The target was a DUF5348 domain-containing protein from Bacillota, possibly one domain of the full protein: MFGILIFNGDRPDIALEDGTLYGGLHCGDCFRYYADGWLHVRLEYNEDEWVLVCHENPIPIKYGTQVNL

The starting binder was an antibody Fv: VH: EVQLEESGGGLVTPGGSLRLSCAASGYTFSKSGMSWVRQTPEKRLEWVAFIRHDGSKKSYPDTVKGRFTISRDDAKNTLYLQMSSLQSEDTAMYYCTRIGWDDIAYWGRGTTLTVSS VL: QAVVTQESALTTSPGETVTLTCRSSTGAIIDGLVVNWVQEKPDHLFTGLIGAFGKRQAGVPVRFSGSLIGGKAALTITGAQTEDEAIYFCALLLRRQWVFGGGTKLTVL

Structure prediction before any mutation:
């Protein structure tokens, strides 16, 4: 399922091509994230901010990025 | 070349029912989500209904949930809004819009609903 | 419930730069929130100007730009023209619903 990573006012979410939202991503959710190639990432909430974890390293979220679940 | 044309508005008394229609052209209707947005006499814009391209999901704000039903007929390229239990605060100009994941760029010219005694 | 607030009216002159703002009651409009800008001209003519992430819609003049400034969404018209006299609405996509601001009436004199 392909989409664009957005912030829905409460948490990270995915905007789908048909105008719907996935419905909110949660801590521990894993998906593919496009950053000069597809990365496998896990969403986490740490010290009052949402972050992605790739190979145990945190990376900042770039909203508008293409994702795949 | 996207064109949206609403119809079916009119004058109803409180508690009444009415169905709005929106004829769509200039794009592949069956692949787009659609919404209804209304503008009140006070010029406020309010989203009132959404339907997914395949009809599998519909959503409404609490102000109209249970009273309004959005539907689509892909064979006729037509969007509908069935409204029941109408109240004075439902008085507005009703627009159909084509929804992409990131925009509400295309609007019809609207159809007027007036709910009064 | 989110309330989206805009200036009620602004006046500018041809050739001037004017910025319209959009604020959410639920907090700062942060990067990642989907913000749209919509123009209403007489007679009930609505068109989308700016989609998510500052995307200008097809046919919209380059003088229109969308941005985030100080926790607010902003629509900037660089070199306003008389035909830009209109009502401008921002819309935020919050919790699966579009929430519209009250609209800013822009007068170009």

Binder residues are marked HC (heavy chain) or LC (light chain) and numbered sequentially along each chain; unmarked residues are the target's. All structures and binding outcomes here were computed, and none was measured in an assay.

The site spanned strands and loops. On one side, HC F50, HC R52 and HC H53 of CDR-H2 met the loop from D18 to T20, while HC W101 of CDR-H3 lay against I4 and A15. On the other, CDR-L1 covered strand residues I6 and F7, and LC F53 of CDR-L2 reached I6, Y63 and G64. CDR-L3 met N8, L21 and Y22. Each variant was compared with its parent, the best design up to that point.

## LC I30→L

The short version for LC I30→L was that predicted binding did not change. Isoleucine and leucine both rested against F7, so this CDR-L1 contact apparently tolerated a shift in branching. The parent was kept.

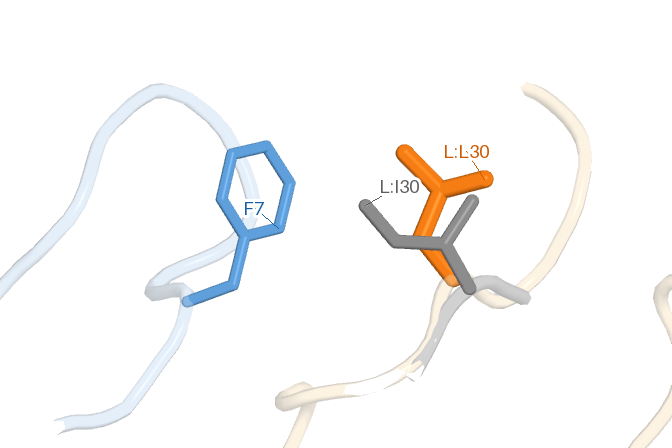
LC I30→L beside F7, with the old side chain gray, the new one orange and the target's residues blue. Here and below, any dashes link polar atoms that lie close in one sampled model; some don't hold up in repeat predictions, and the text doesn't count them.

## HC G33→S, LC I30→E and LC G32→A

With HC G33→S, LC I30→E and LC G32→A, predicted binding weakened. In the parent, HC G33 of CDR-H1 grazed D18, LC I30 lay against F7, and LC G32 shared a backbone hydrogen bond with F7. The variant could not be placed reliably and was dropped. Crowding at either glycine, or a charge beside the F7 ring, could have been responsible.

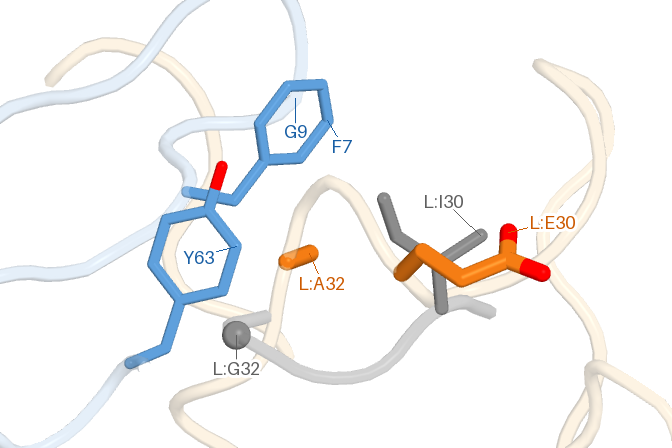
LC G32→A and LC I30→E near F7, G9 and Y63, with the variant laid onto the parent's pose.

## HC H53→K and HC I99→V

When HC H53→K and HC I99→V were made, the binder was predicted to bind better. HC K53 stayed against D18, with a backbone hydrogen bond replacing the histidine's hydrogen bond. In CDR-H3, HC I99 had brushed G19, and valine brushed D18 as well. Lysine may have suited this acidic loop, although no salt bridge appeared and neither change was tested alone. Both were carried forward.

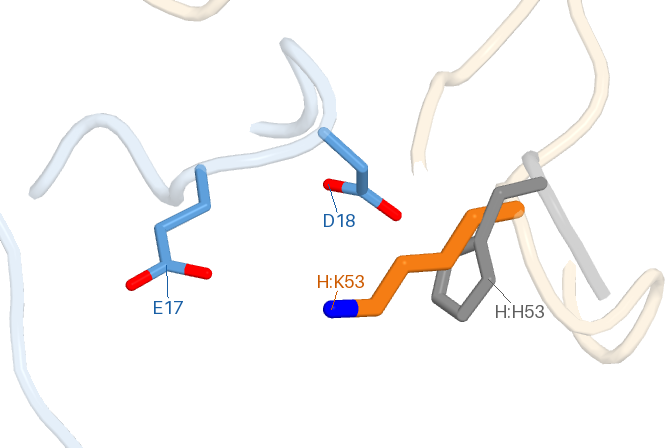
HC H53→K beside E17 and D18.

## HC R52→S

The HC R52→S variant seemed, in the model, to bind more strongly than its parent. Arginine had formed a salt bridge with D18 and pressed on T20, whereas serine only skimmed them, and the HC K53 backbone bond to D18 also disappeared. These losses did not explain the gain; perhaps arginine was too bulky for the space. Serine was retained.

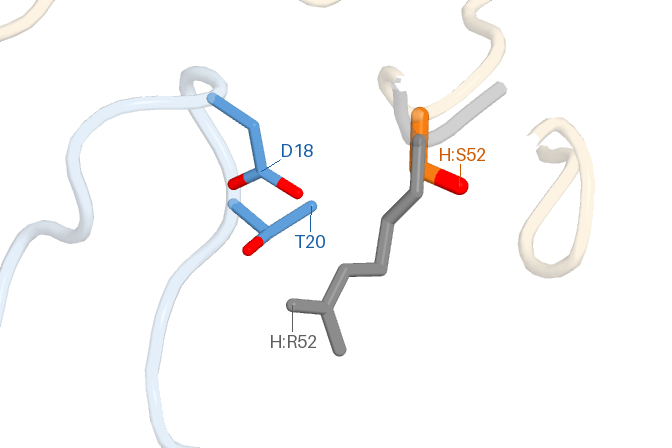
HC R52→S beside D18 and T20.

## HC V99→N

For HC V99→N, the prediction was better binding. Valine had by then settled against G19, while asparagine made no lasting contact with the target, so the contacts offered no reason for the improvement. This variant became the parent.

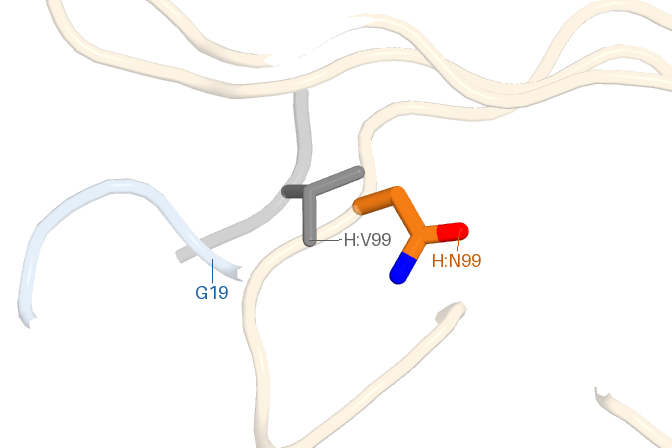
HC V99→N near G19.

## HC S52→R, HC K53→H and LC L33→Q

With HC S52→R, HC K53→H and LC L33→Q, modelled binding weakened sharply. Arginine regained its salt bridge with D18, but HC K57 lost both its own salt bridge there and a hydrogen bond to T20. HC H53 still touched D18, and LC Q33 still touched F7, though with a polar side chain. The variant could not apportion the loss among its changes, and none was kept.

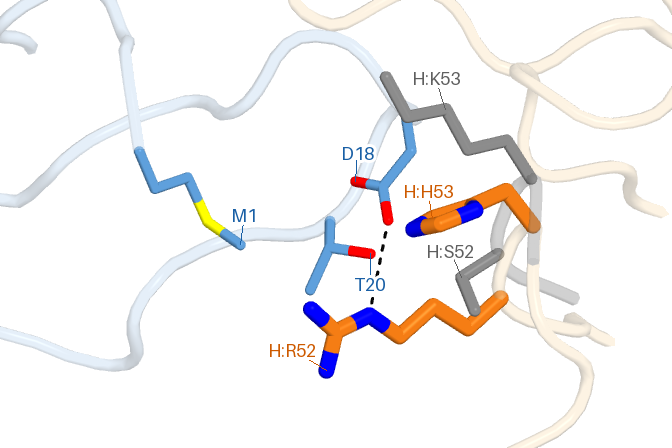
HC S52→R and HC K53→H with M1, D18 and T20, the parent laid onto the new pose.

## LC G32→S

Once LC G32→S was made, the binder was expected to bind far worse. No dependable pose remained, and the parent stood. Glycine had bonded backbone to backbone with F7, an approach that may leave no room for a side chain or require a bend that glycine adopts most easily. Either would also fit the earlier variant containing alanine here.

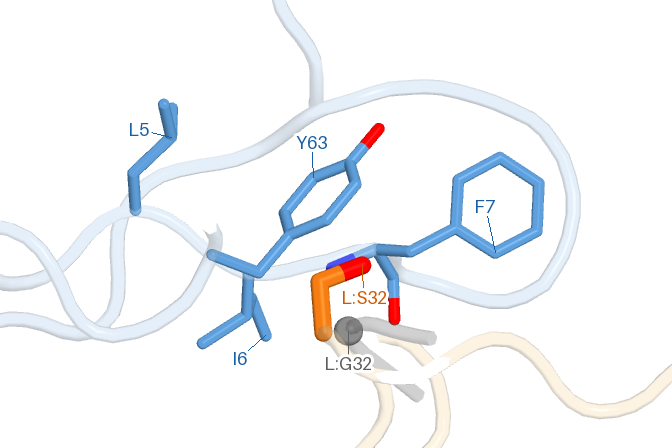
LC G32→S near L5, I6, F7 and Y63, with the variant laid onto the parent's pose.

## HC S52→R

On its own, HC S52→R appeared in the prediction to bind much less strongly than the parent. Serine had rested against D18; arginine added a salt bridge, and HC K57 again lost its bonds to D18 and T20. This change alone was thus enough for a large loss, plausibly because the long side chain crowded its neighbours. Serine stayed.

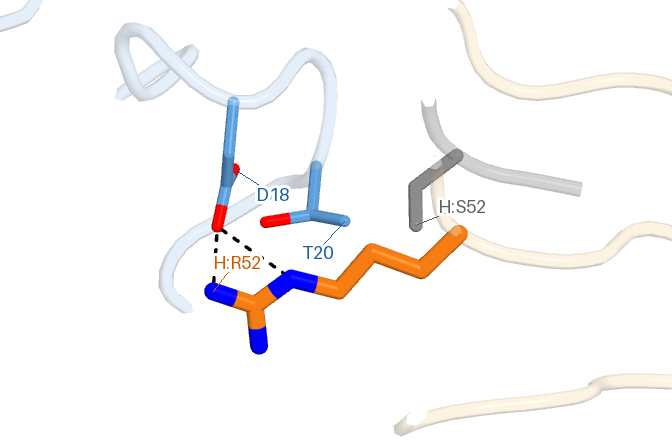
HC S52→R beside D18 and T20.

## HC F50→S and LC G32→L

The short version for HC F50→S with LC G32→L was a prediction of far worse binding. The variant removed the ring covering G19 and T20, added bulk where glycine had bonded to the F7 backbone, and had no trustworthy pose. It was discarded. Since serine at LC 32 had already done as much, the role of HC F50 remained unresolved.

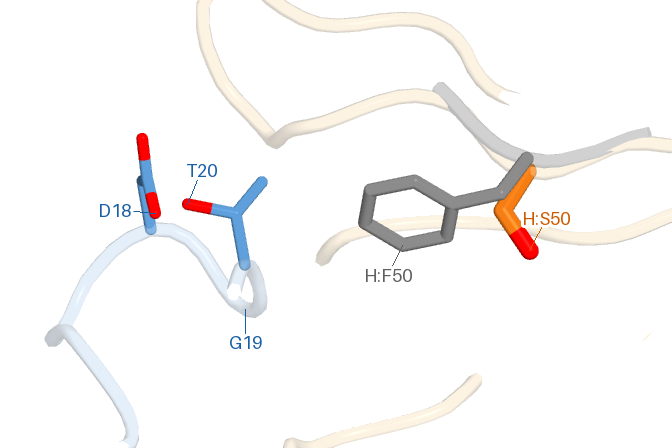
HC F50→S near D18, G19 and T20, with the variant laid onto the parent's pose.

## LC L33→F

With LC L33→F, predicted binding held steady. Phenylalanine preserved leucine's contact with F7 and reached G9, while LC F53 picked up contact with I6. The larger hydrophobic group evidently fitted but brought no advantage, so leucine was kept.

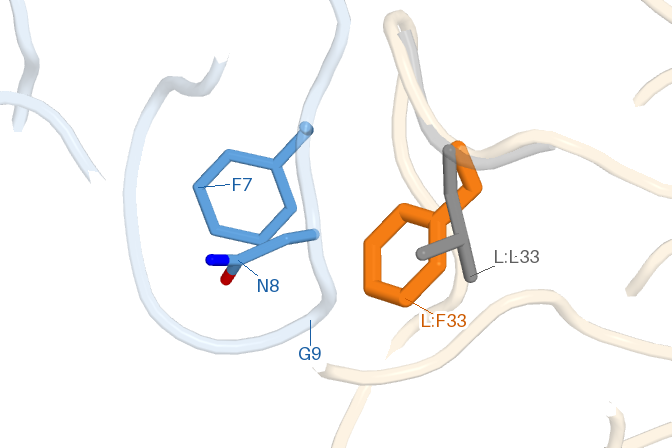
LC L33→F beside F7, N8 and G9.

## LC F53→V

When LC F53→V was made, computed binding became much worse. Phenylalanine had lain against Y63 and G64; with valine, the binder's placement was uncertain. A short, branched side chain probably could not replace a broad ring on that aromatic and backbone surface. The change was rejected.

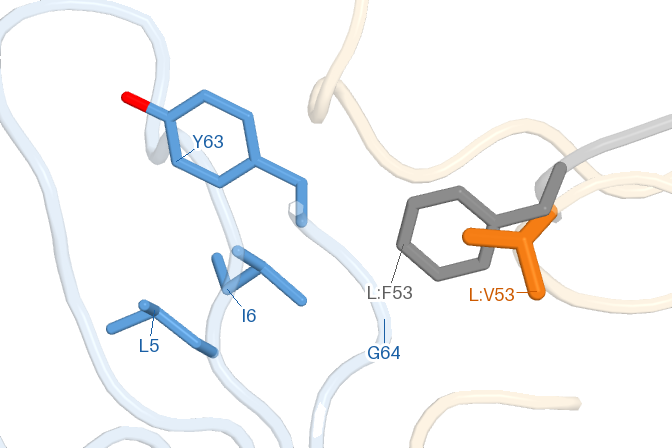
LC F53→V near L5, I6, Y63 and G64.

## LC I30→V

The LC I30→V variant seemed, by prediction, to bind about as strongly as the parent. Valine still reached F7, as isoleucine and leucine had, suggesting that the exact aliphatic shape mattered little. Isoleucine remained.

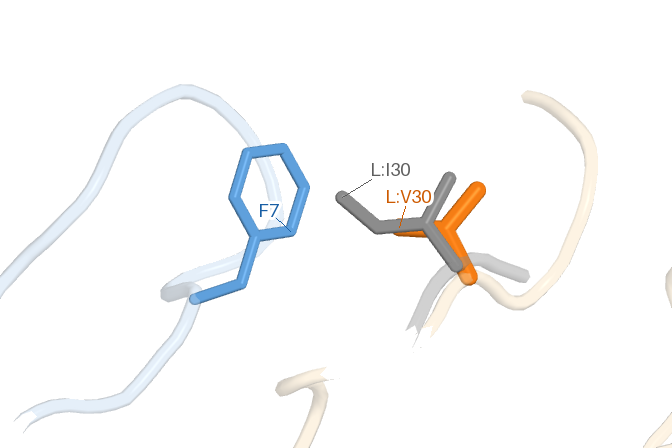
LC I30→V beside F7.

## HC F50→W

For HC F50→W, the expected result was no change in binding. Phenylalanine had covered G19 and T20, whereas tryptophan rested on T20 alone. Either aromatic ring appeared adequate, and the parent was retained.

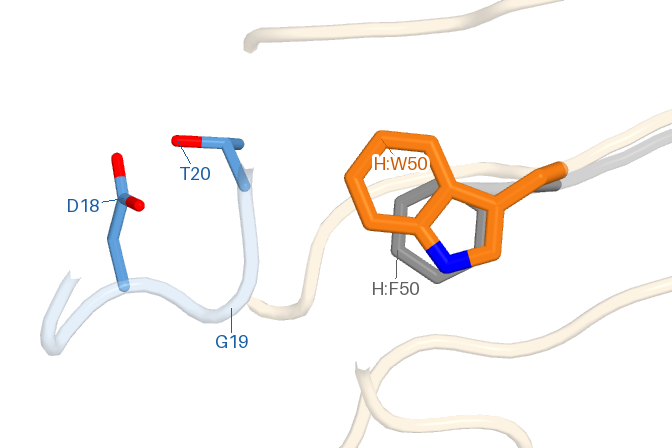
HC F50→W beside D18, G19 and T20.

## HC G100→H

With HC G100→H, predicted binding improved. Glycine had made no stable contact from CDR-H3, but histidine lay against E17. HC G33 and HC K53 gained backbone hydrogen bonds with D18, and HC W101 reached G3, while HC K57 gave up its bonds to D18 and T20. The polar ring may have suited the glutamate and helped seat the loop against the binder's backbone. Histidine was carried forward.

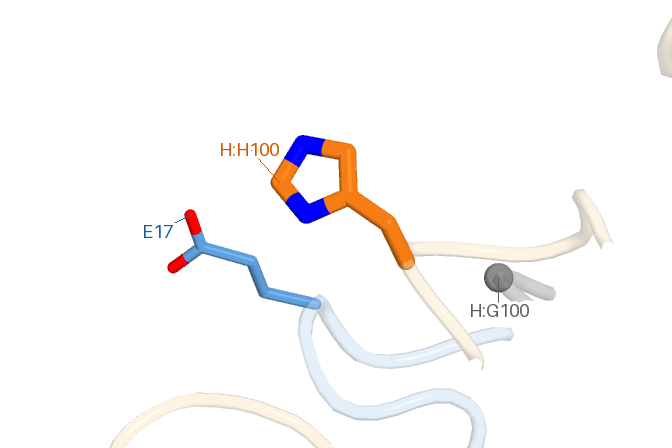
HC G100→H beside E17.

## HC S52→V

After HC S52→V, the binder was predicted to bind far worse. Valine pressed on T20, which serine had only grazed, but the backbone bonds from HC G33 and HC K53 to D18 vanished, as did HC K57's contact with T20. Like arginine, valine may have been too large to let the loop settle. Serine was kept.

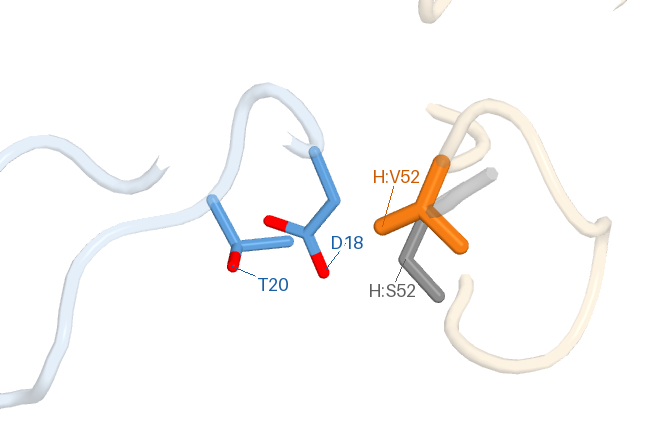
HC S52→V beside D18 and T20.

## LC L93→M

The LC L93→M variant appeared, in the model, to bind less strongly than the parent and was set aside. Both residues met L21 from CDR-L3, so the contacts did not explain the loss. Branched leucine may simply have fitted more snugly than flexible methionine.

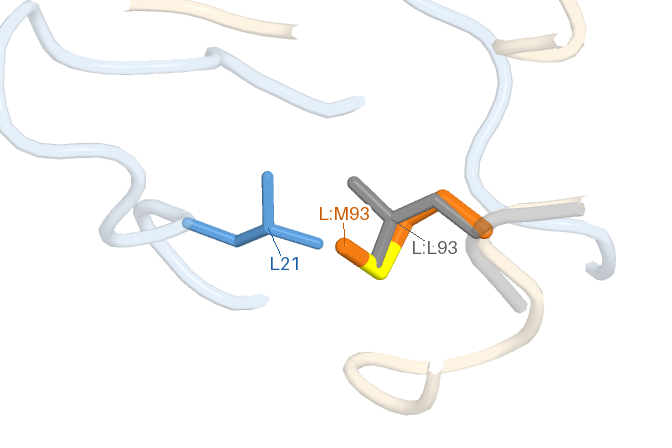
LC L93→M beside L21.

## HC K57→S, HC N99→V and HC D102→V

The short version for HC K57→S, HC N99→V and HC D102→V was better predicted binding. Serine loosened the contact at T20, and HC 99 brushed E17, D18 and G19 as before. HC 102 went from grazing I6 and A15 to grazing I4 and A15, while LC F53 lost contact with I6. Removing a charge beside that hydrophobic strand surface may have helped, but no change was isolated. All three were kept.

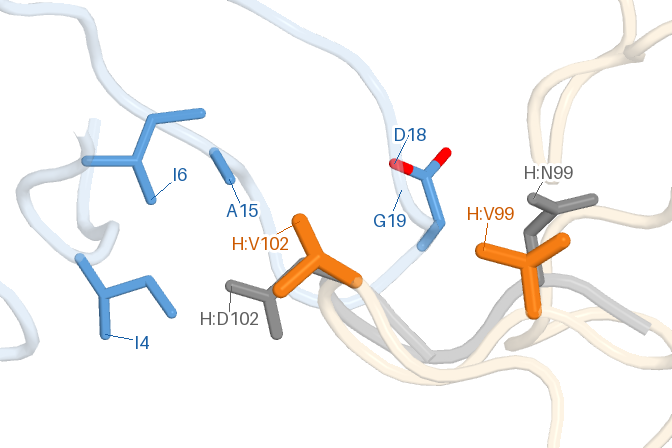
HC N99→V and HC D102→V near I4, I6, A15, D18 and G19.

## What the predictions favored

That last variant was the best overall, with a confidently modelled interface and far better predicted binding than the start: VH: EVQLEESGGGLVTPGGSLRLSCAASGYTFSKSGMSWVRQTPEKRLEWVAFISKDGSSKSYPDTVKGRFTISRDDAKNTLYLQMSSLQSEDTAMYYCTRVHWVDIAYWGRGTTLTVSS VL: QAVVTQESALTTSPGETVTLTCRSSTGAIIDGLVVNWVQEKPDHLFTGLIGAFGKRQAGVPVRFSGSLIGGKAALTITGAQTEDEAIYFCALLLRRQWVFGGGTKLTVL

It differed from the start by HC R52→S, HC H53→K, HC K57→S, HC I99→V, HC G100→H and HC D102→V.

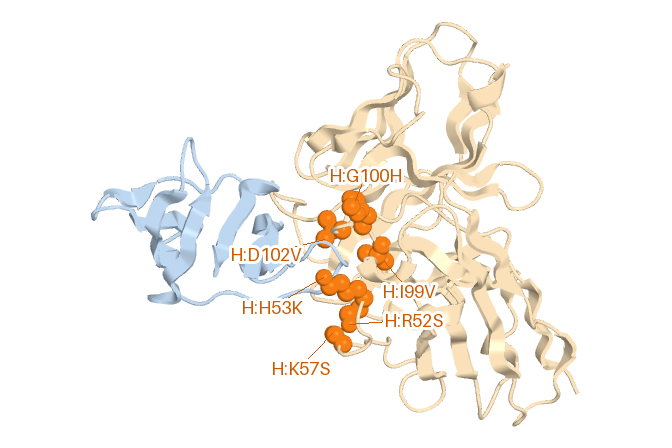
The final complex, with the target pale blue, the binder pale orange and side chains that differ from the start as orange spheres.

On the light chain, the predictions favored glycine at LC 32 against the F7 backbone, a ring at LC 53 against Y63 and G64, and leucine at LC 93 against L21. Around F7, LC 30 and LC 33 accepted each hydrophobic replacement tried. LC V34 on I6, LC R95 on N8 and D10, and LC R96 on L21 also contributed contacts but were never varied.

On the heavy chain, the predictions favored a small serine at HC 52 and histidine at HC 100 beside E17, with either aromatic ring acceptable at HC 50 over T20. Backbone hydrogen bonds held the target's acidic loop: HC G33 and HC K53 to D18, and HC W101 to E17 and G19. That tryptophan, also never varied, spread across G3, I4, A15, L16 and E17. HC 99 showed no consistent preference, and the changes at HC 53, HC 57 and HC 102 were supported only in combination.

The predictions argued against adding a side chain at LC 32, shrinking the LC 53 ring to valine, placing methionine at LC 93, or enlarging HC 52, even to gain a salt bridge with D18.